A phenylalanine on a strand of the target, an EthD family reductase, lies amid the surface that this 87-residue minibinder covers. The binder lays a helix over that sheet and pairs a strand with each edge.

Target: MAEQAQPADDAEAVVYVIYQGTPADRFDRGYYLERHLPLVMHAWGRHGLERLTAFFPALEAPGTVAVCECRFRDEASIERSFNSPECEAVMADITRYTDLRSIQLRARPLR

Starting binder: GKKRRSRVRRSEIAPVLAEKFTTMEPVYEATLDEKGRPVVKKTSETLLVPPALDDEEDLINFAIYMVAYRVLEESGAEEVEVEVTVN

Predicted structure:
């Protein structure tokens, strides 16, 4: 009988969005938490986005300004979300809280 | 954007993490409730992030290892595939 594995590494797919900058760069945490994250959950929850986790630095210093961990049901959900009609609104909303560029990392645990 | 794909094994991470990383807090989690409405709440989680770096390639490399470390620790897997897109 073939192993009916539920590899923990295949249960969810994760995307990290990392903003780099300095304390002088604008990153409106209030808007991000109160408007942007809810917008993204609404836009992509229907496409398999399950959870967003936002991390902020404890101390002011150049480096990582914010990180968002985006957990999707599966790999296809990531593709479906980024190719969705709602994606344009999500991306357009970014300038309301920051002008920083982001680095996106798509991570999938393997065996 | 430009994409790169890397496979990172657990054994590759330890040398990169020999240096002290900055912890991030506070942390907030957004989900949908039973009625499909977004909910945001504060949580007690931490994330290790790379130090401030001037070079974008160094930053990307450290970000790959940061993400790999977190995902491997959470999943228990031996290897993780990381695809990077810079925007």
């Amino acid at each position: 009988m073939a192993e009916q594995a539920q590899p923990a590494d295949d249960a969810e797919a994760v995307v990290y969005v990392i903003y780099q900058g300095t304390p002088a760069d604008r990153f409106d945490r209030g808007y991000y938490l109160e408007r942007h994250l809810p917008l993204v959950m609404h836009a992509w929850g229907r496409h398999g986005l399950e959870r967003l986790t936002a991390f902020f630095p404890a101390l002011e210093a150049p480096g990582t300004v914010a990180v968002c961990e985006c957990r999707f049901r599966d790999e296809a959900s990531i593709e479906r979300s980024f190719n969705s009609p709602e994606c344009e609104a999500v991306m357009a909303d970014i300038t309301r809280y920051t002008d920083l560029r982001s680095i996106q990392l798509r991570a999938r645990p393997l065996r | 954007g430009k994409k790169r794909r890397s496979r990172v094994r657990r054994s590759e991470i330890a040398p990169v993490l020999a240096e002290k990383f900055t912890t991030m807090e506070p942390v907030y989690e957004a989900t949908l409730d039973e009625k499909g409405r977004p909910v945001v709440k504060k949580t007690s989680e931490t994330l290790l992030v790379p130090p401030a770096l001037d070079d974008e390639e160094d930053l990307i490399n450290f970000a790959i290892y940061m993400v790999a470390y977190r995902v491997l620790e959470e999943s228990g897997a031996e290897e993780v595939e990381v695809e990077v897109t810079v925007n």

All structures here, and the effects judged from their interfaces, are computed rather than measured. Each mutant is compared with the reference, the best design so far. Substituted residues always belong to the binder.

Q: What does p.Met24Asn + p.Leu47Ile do in strands 2 and 4?

A: Predicted affinity holds steady. Asn24 gives up methionine's broad contact around target Phe55, Phe56 and Pro57, while Ile47 keeps target Phe55 but loses Val67. The methionine appears dispensable.

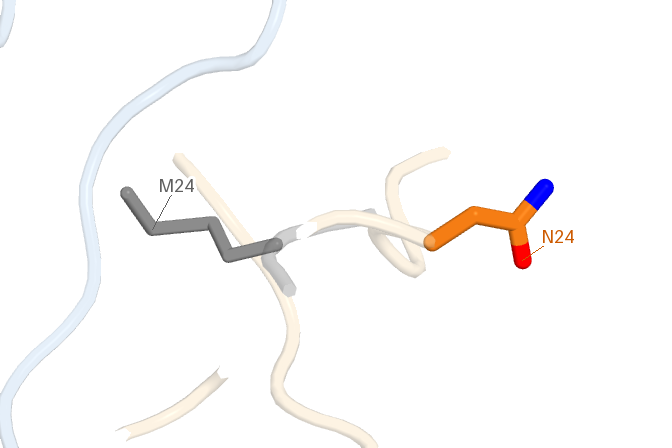
p.Met24Asn, old binder overlaid on the new pose, with the old side chain gray, the new orange, and no target residue (otherwise blue) near enough to draw. These views use one predicted model apiece and draw its polar contacts as dashes; the text follows the consensus of the predictions, so the two can differ.

Q: How does p.Arg70Gln + p.Asn87Tyr fare, in helix 2 and at the C-terminus?

A: The modelled interaction is about as strong. Gln70 loses the salt bridge to target Glu69, but also an unfavorable proximity to Arg71. Tyr87 adds contacts with target Arg101 and Gln104, so gains may offset losses.

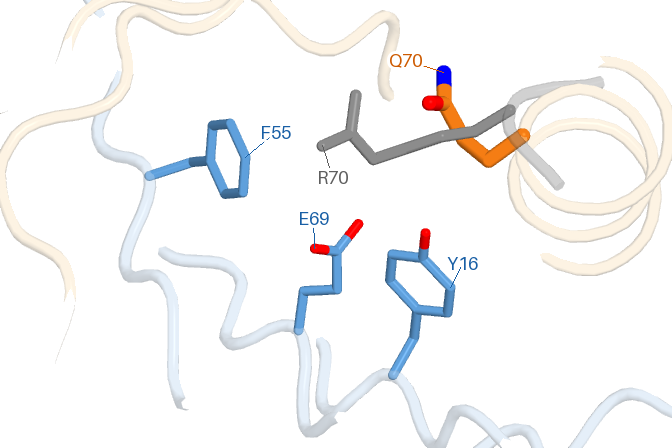
p.Arg70Gln with target Tyr16, Phe55 and Glu69.

Q: What follows from p.Leu32Gln + p.Pro38Ile, in strands 2 and 3?

A: Predicted binding is essentially unchanged. Polar Gln32 only grazes target Met41 and Gly45, where leucine rested. Ile38 preserves the contacts with target Pro38, Met41 and His42.

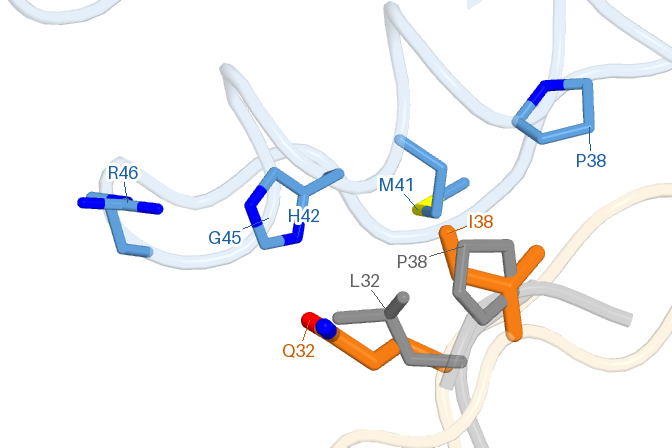
p.Leu32Gln + p.Pro38Ile beside target Pro38, Met41, His42 and Gly45.

Q: And p.Met24Asn + p.Val84Ile, in strands 2 and 5?

A: Predicted affinity stays level. Position 24 again sheds its contacts without evident cost, and the larger Ile84 meets target Leu105 as valine did.

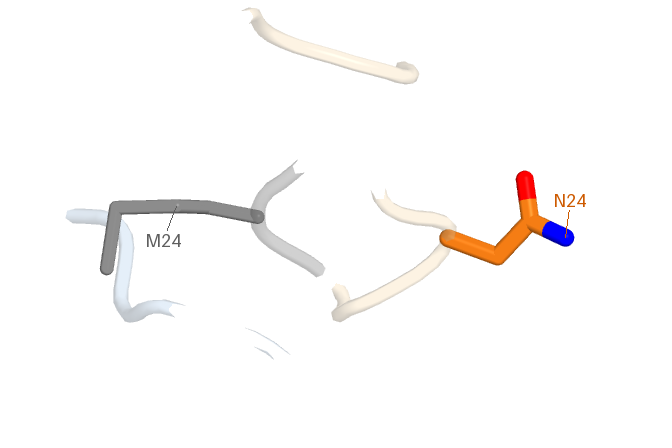
p.Met24Asn in overlay, with no target residue close enough to show.

Q: What happens with p.Ser75Val + p.Val82Ser, in helix 2 and strand 5?

A: The modelled interaction gets weaker. The pose shifts, position 75 leaves target Pro109, and Ser82 loses valine's contact with target Leu105. A small hydroxyl side chain probably suits that leucine poorly, though either substitution could be responsible.

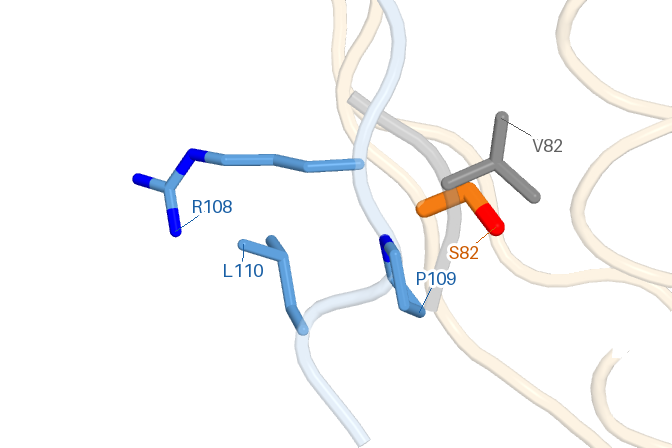
p.Val82Ser in overlay, near target Arg108, Pro109 and Leu110.

Q: How does strand 5 respond to p.Glu79Gly + p.Glu81Leu?

A: Predicted affinity scarcely moves. Leu81 cannot form the salt bridge to target Arg108, yet the backbone hydrogen bonds to target Arg108 and Leu110 survive. Strand pairing may matter more here than charge.

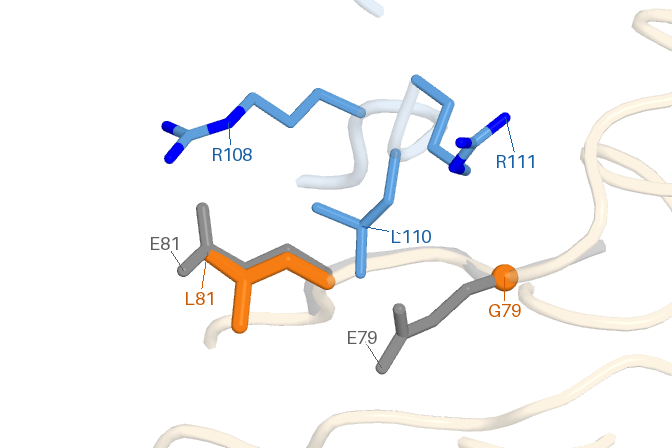
p.Glu79Gly + p.Glu81Leu alongside target Arg108, Leu110 and Arg111.

Q: What does p.Leu47Phe + p.Arg70Glu do?

A: This mutant is predicted to bind more weakly. Phe47 retains target Phe55 but not Val67. Glu70 loses the salt bridge to target Glu69 and most contact with the aromatic Tyr16 and Phe55. Since glutamine was tolerated, placing an acid near Glu69 is a plausible cause.

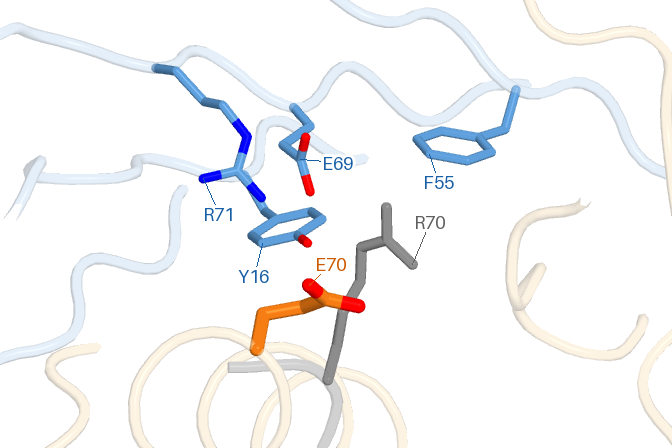
p.Arg70Glu with target Tyr16, Phe55, Glu69 and Arg71.

Q: What about p.Leu47Ile + p.Ile60Leu, in strand 4 and helix 2?

A: Modelled strength is much the same. Ile47 again lets go of target Val67, while Leu60 settles against target Ile103, which isoleucine only brushed.

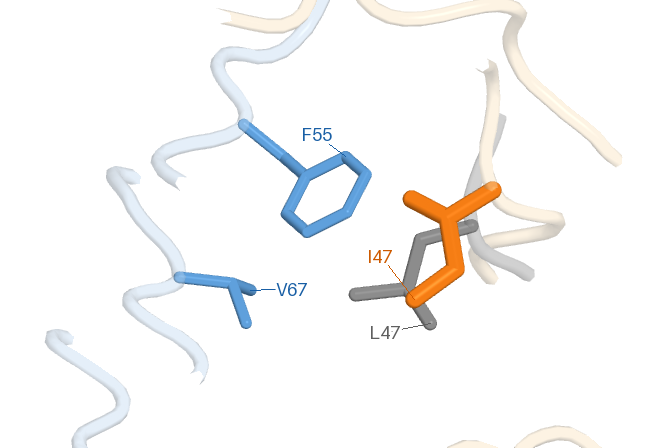
p.Leu47Ile with target Phe55 and Val67.

Q: How do the charge reversals p.Glu25Arg + p.Glu81Lys fare?

A: Predicted affinity is about unchanged. Arg25, in strand 2, keeps its backbone bonds to target Phe56 and Ala58. Lys81 trades a salt bridge for like-charge proximity to target Arg108 but stays paired with it, again suggesting that the backbone matters most.

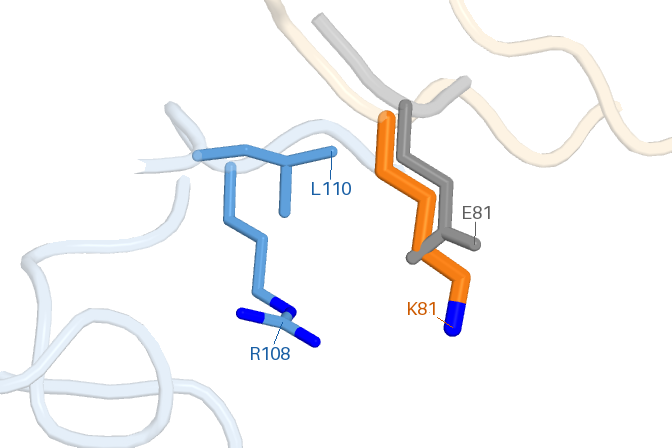
p.Glu81Lys beside target Arg108 and Leu110.

Q: What comes of the aromatic pair p.Leu32Phe + p.Leu47Phe?

A: The modelled interaction holds level, leaving the starting binder as the reference. Phe32 keeps target Met41 and Gly45, and Phe47 adds target Tyr16 to Phe55 and Val67. Both rings seem to fit without benefit.

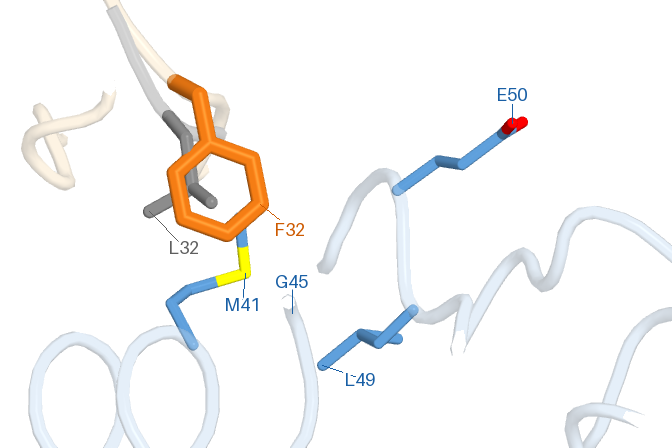
p.Leu32Phe near target Met41, Gly45, Leu49 and Glu50.

Q: What happens with p.Leu59Gln + p.Val86Ile, in helix 2 and strand 5?

A: Predicted affinity rises, and this mutant becomes the reference. Gln59 keeps target Gln20 and adds Gly63. Ile86 reaches target Ile103, whereas valine made little contact. That nonpolar contact may help, but the two effects are not separated.

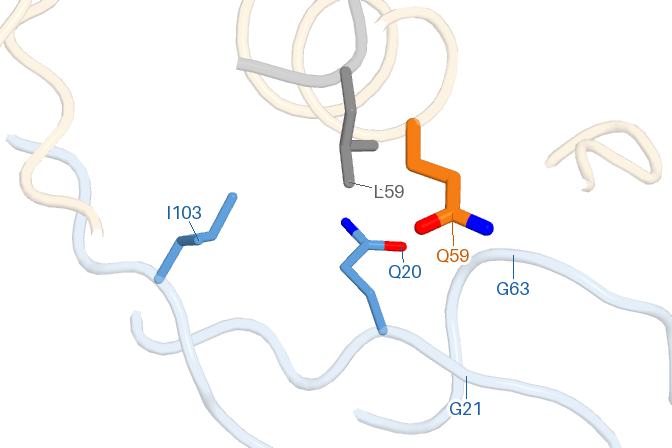
p.Leu59Gln with target Gln20, Gly21, Gly63 and Ile103.

Q: And p.Ile64Met + p.Glu81Tyr, in the same helix and strand?

A: Predicted affinity falls. Met64 moves against target Leu105, Tyr81 replaces the salt bridge to target Arg108 with packing, and binder Ile86 loses target Ile103. That bridge was expendable before, so added bulk is a likelier explanation.

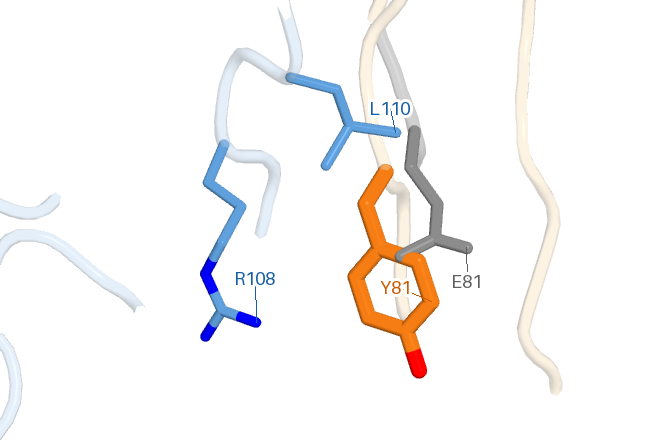
p.Glu81Tyr beside target Arg108 and Leu110.

Q: What does p.Leu53Ala + p.Ile86Met do?

A: The modelled interaction gets stronger, and both substitutions join the reference. In a loop, Ala53 keeps its backbone bond to target Pro62 but loses that to Gly63. Met86 still meets target Ile103. Elsewhere, binder Val49 gains target Phe55, so the benefit may be indirect.

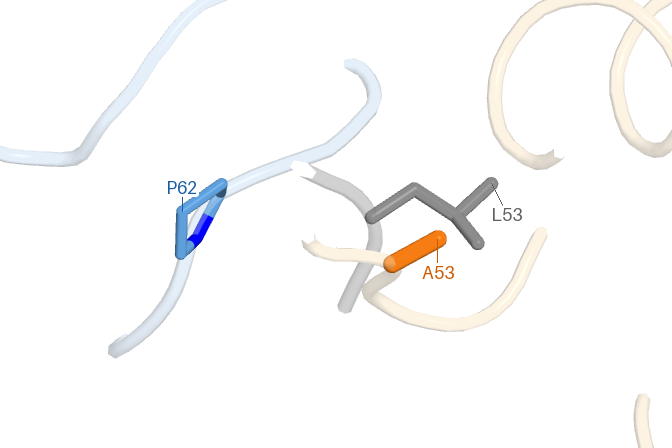
p.Leu53Ala next to target Pro62.

Q: How does p.Ala52Thr + p.Ile64Leu fare, in that loop and helix 2?

A: It is predicted to bind far more weakly. Thr52 gains hydrogen bonds to target Pro62 and Gly63, and position 64 still only skims target Leu105. These contacts do not explain the drop, although binder Ala30 and Val49 lose their packing against target Leu52 and Phe55, respectively.

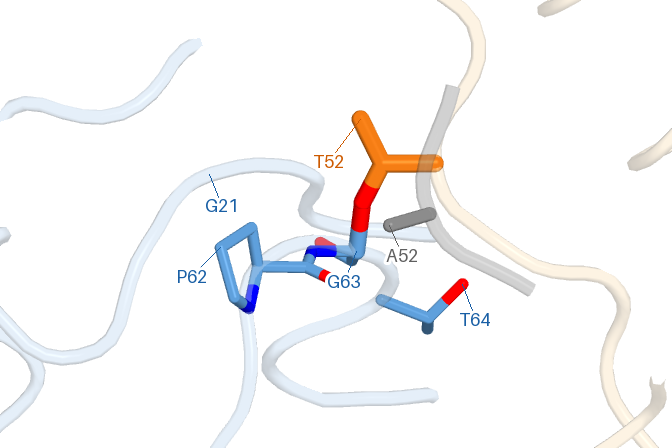
p.Ala52Thr in overlay, with target Gly21, Pro62, Gly63 and Thr64.

Q: What follows from p.Val71Glu + p.Thr85Glu, in helix 2 and strand 5?

A: Predicted affinity falls steeply. The pose shifts, and Glu71 keeps target Pro109 but loses Ala107. Glu85 pairs with target Arg106 instead of Gln104 and approaches target Glu75. Charge on a nonpolar patch and repulsion between acids could both contribute.

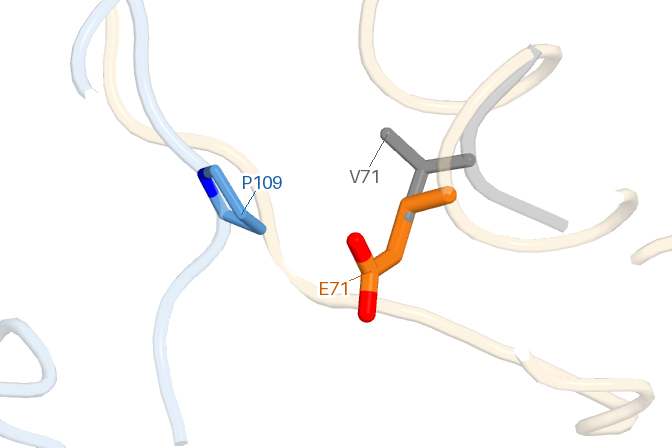
p.Val71Glu in overlay, beside target Pro109.

Q: What about p.Leu47Ile + p.Met66Leu, in strand 4 and helix 2?

A: This mutant is predicted to bind more tightly and becomes the reference. As before, both positions touch target Phe55, and position 66 also meets target Val67. Mutants containing Ile47 were neutral earlier, so the less flexible Leu66 may be responsible, but the contacts leave the cause open.

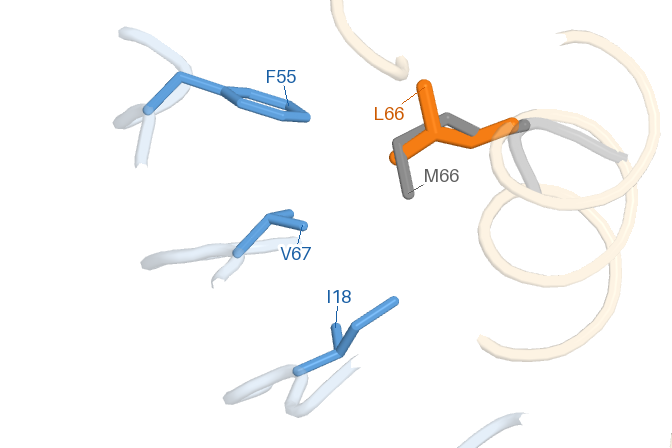
p.Met66Leu with target Ile18, Phe55 and Val67.

Q: What happens with p.Pro26Arg + p.Val82Thr, in strands 2 and 5?

A: The modelled interaction gets much weaker. Arg26 gains a backbone bond to target Phe56 but sits near the positive target Arg29. Thr82 loses target Leu105, as serine did, suggesting that a hydroxyl is unwelcome there.

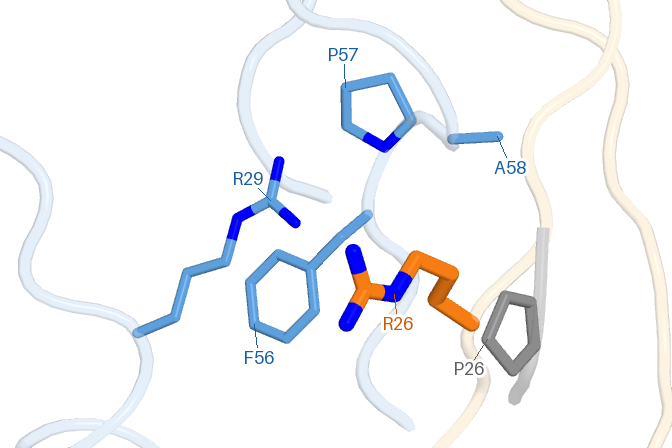
p.Pro26Arg with target Arg29, Phe56, Pro57 and Ala58.

Q: How does p.Gln59Leu + p.Val71Glu fare in helix 2?

A: Predicted affinity falls sharply. In a shifted pose, Leu59 exchanges target Gly63 for Ile18 and Ile103, and Glu71 again loses target Ala107. The starting binder accommodated Leu59, so suspicion rests on the glutamate.

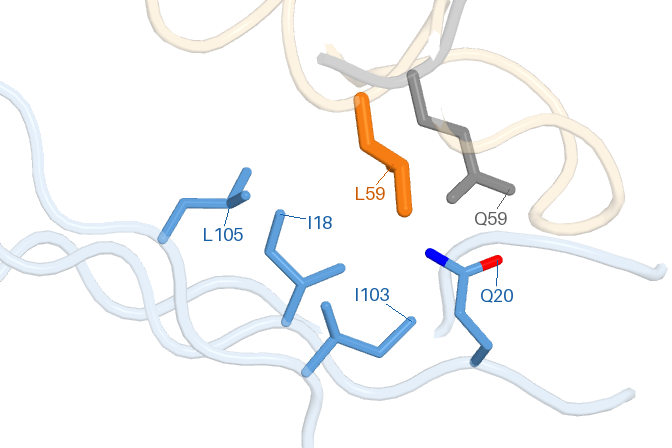
p.Gln59Leu in overlay, with target Ile18, Gln20, Ile103 and Leu105.

The best design carries p.Leu47Ile + p.Leu53Ala + p.Leu59Gln + p.Met66Leu + p.Val86Met and is predicted to bind far more tightly than the start, with a confidently modelled interface.

Final binder: GKKRRSRVRRSEIAPVLAEKFTTMEPVYEATLDEKGRPVVKKTSETILVPPAADDEEDQINFAIYLVAYRVLEESGAEEVEVEVTMN

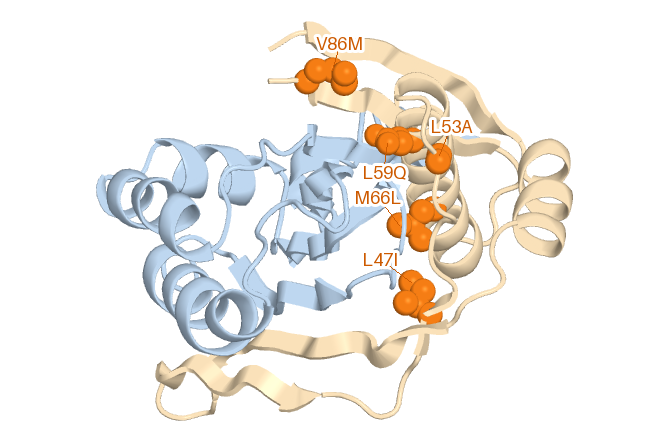
The final complex, target pale blue and binder pale orange, with side chains that differ from the start as orange spheres.

The predictions favor a binder that pairs backbones with both edges of the target's sheet, at Leu52 to Ala54 and Gln104 to Leu110. Between them, they favor nonpolar binder side chains: Ile47, Val49 and Leu66 around target Phe55, Val71 against target Ala107 and Pro109, and Val82 against target Leu105. Binder Gln59, Ala53 and a longer nonpolar residue at 86 accompany predicted gains, though none was tested alone and Met86 has no steady contact in the final model.

Binder positions 24, 25 and 32 appear tolerant, and the salt bridge from 81 seems optional. The models argue against glutamate at binder positions 70 and 71 and hydroxyl side chains at 82, and less certainly against replacing Ile64. An added hydrogen bond does not assure a predicted gain when packing elsewhere is lost.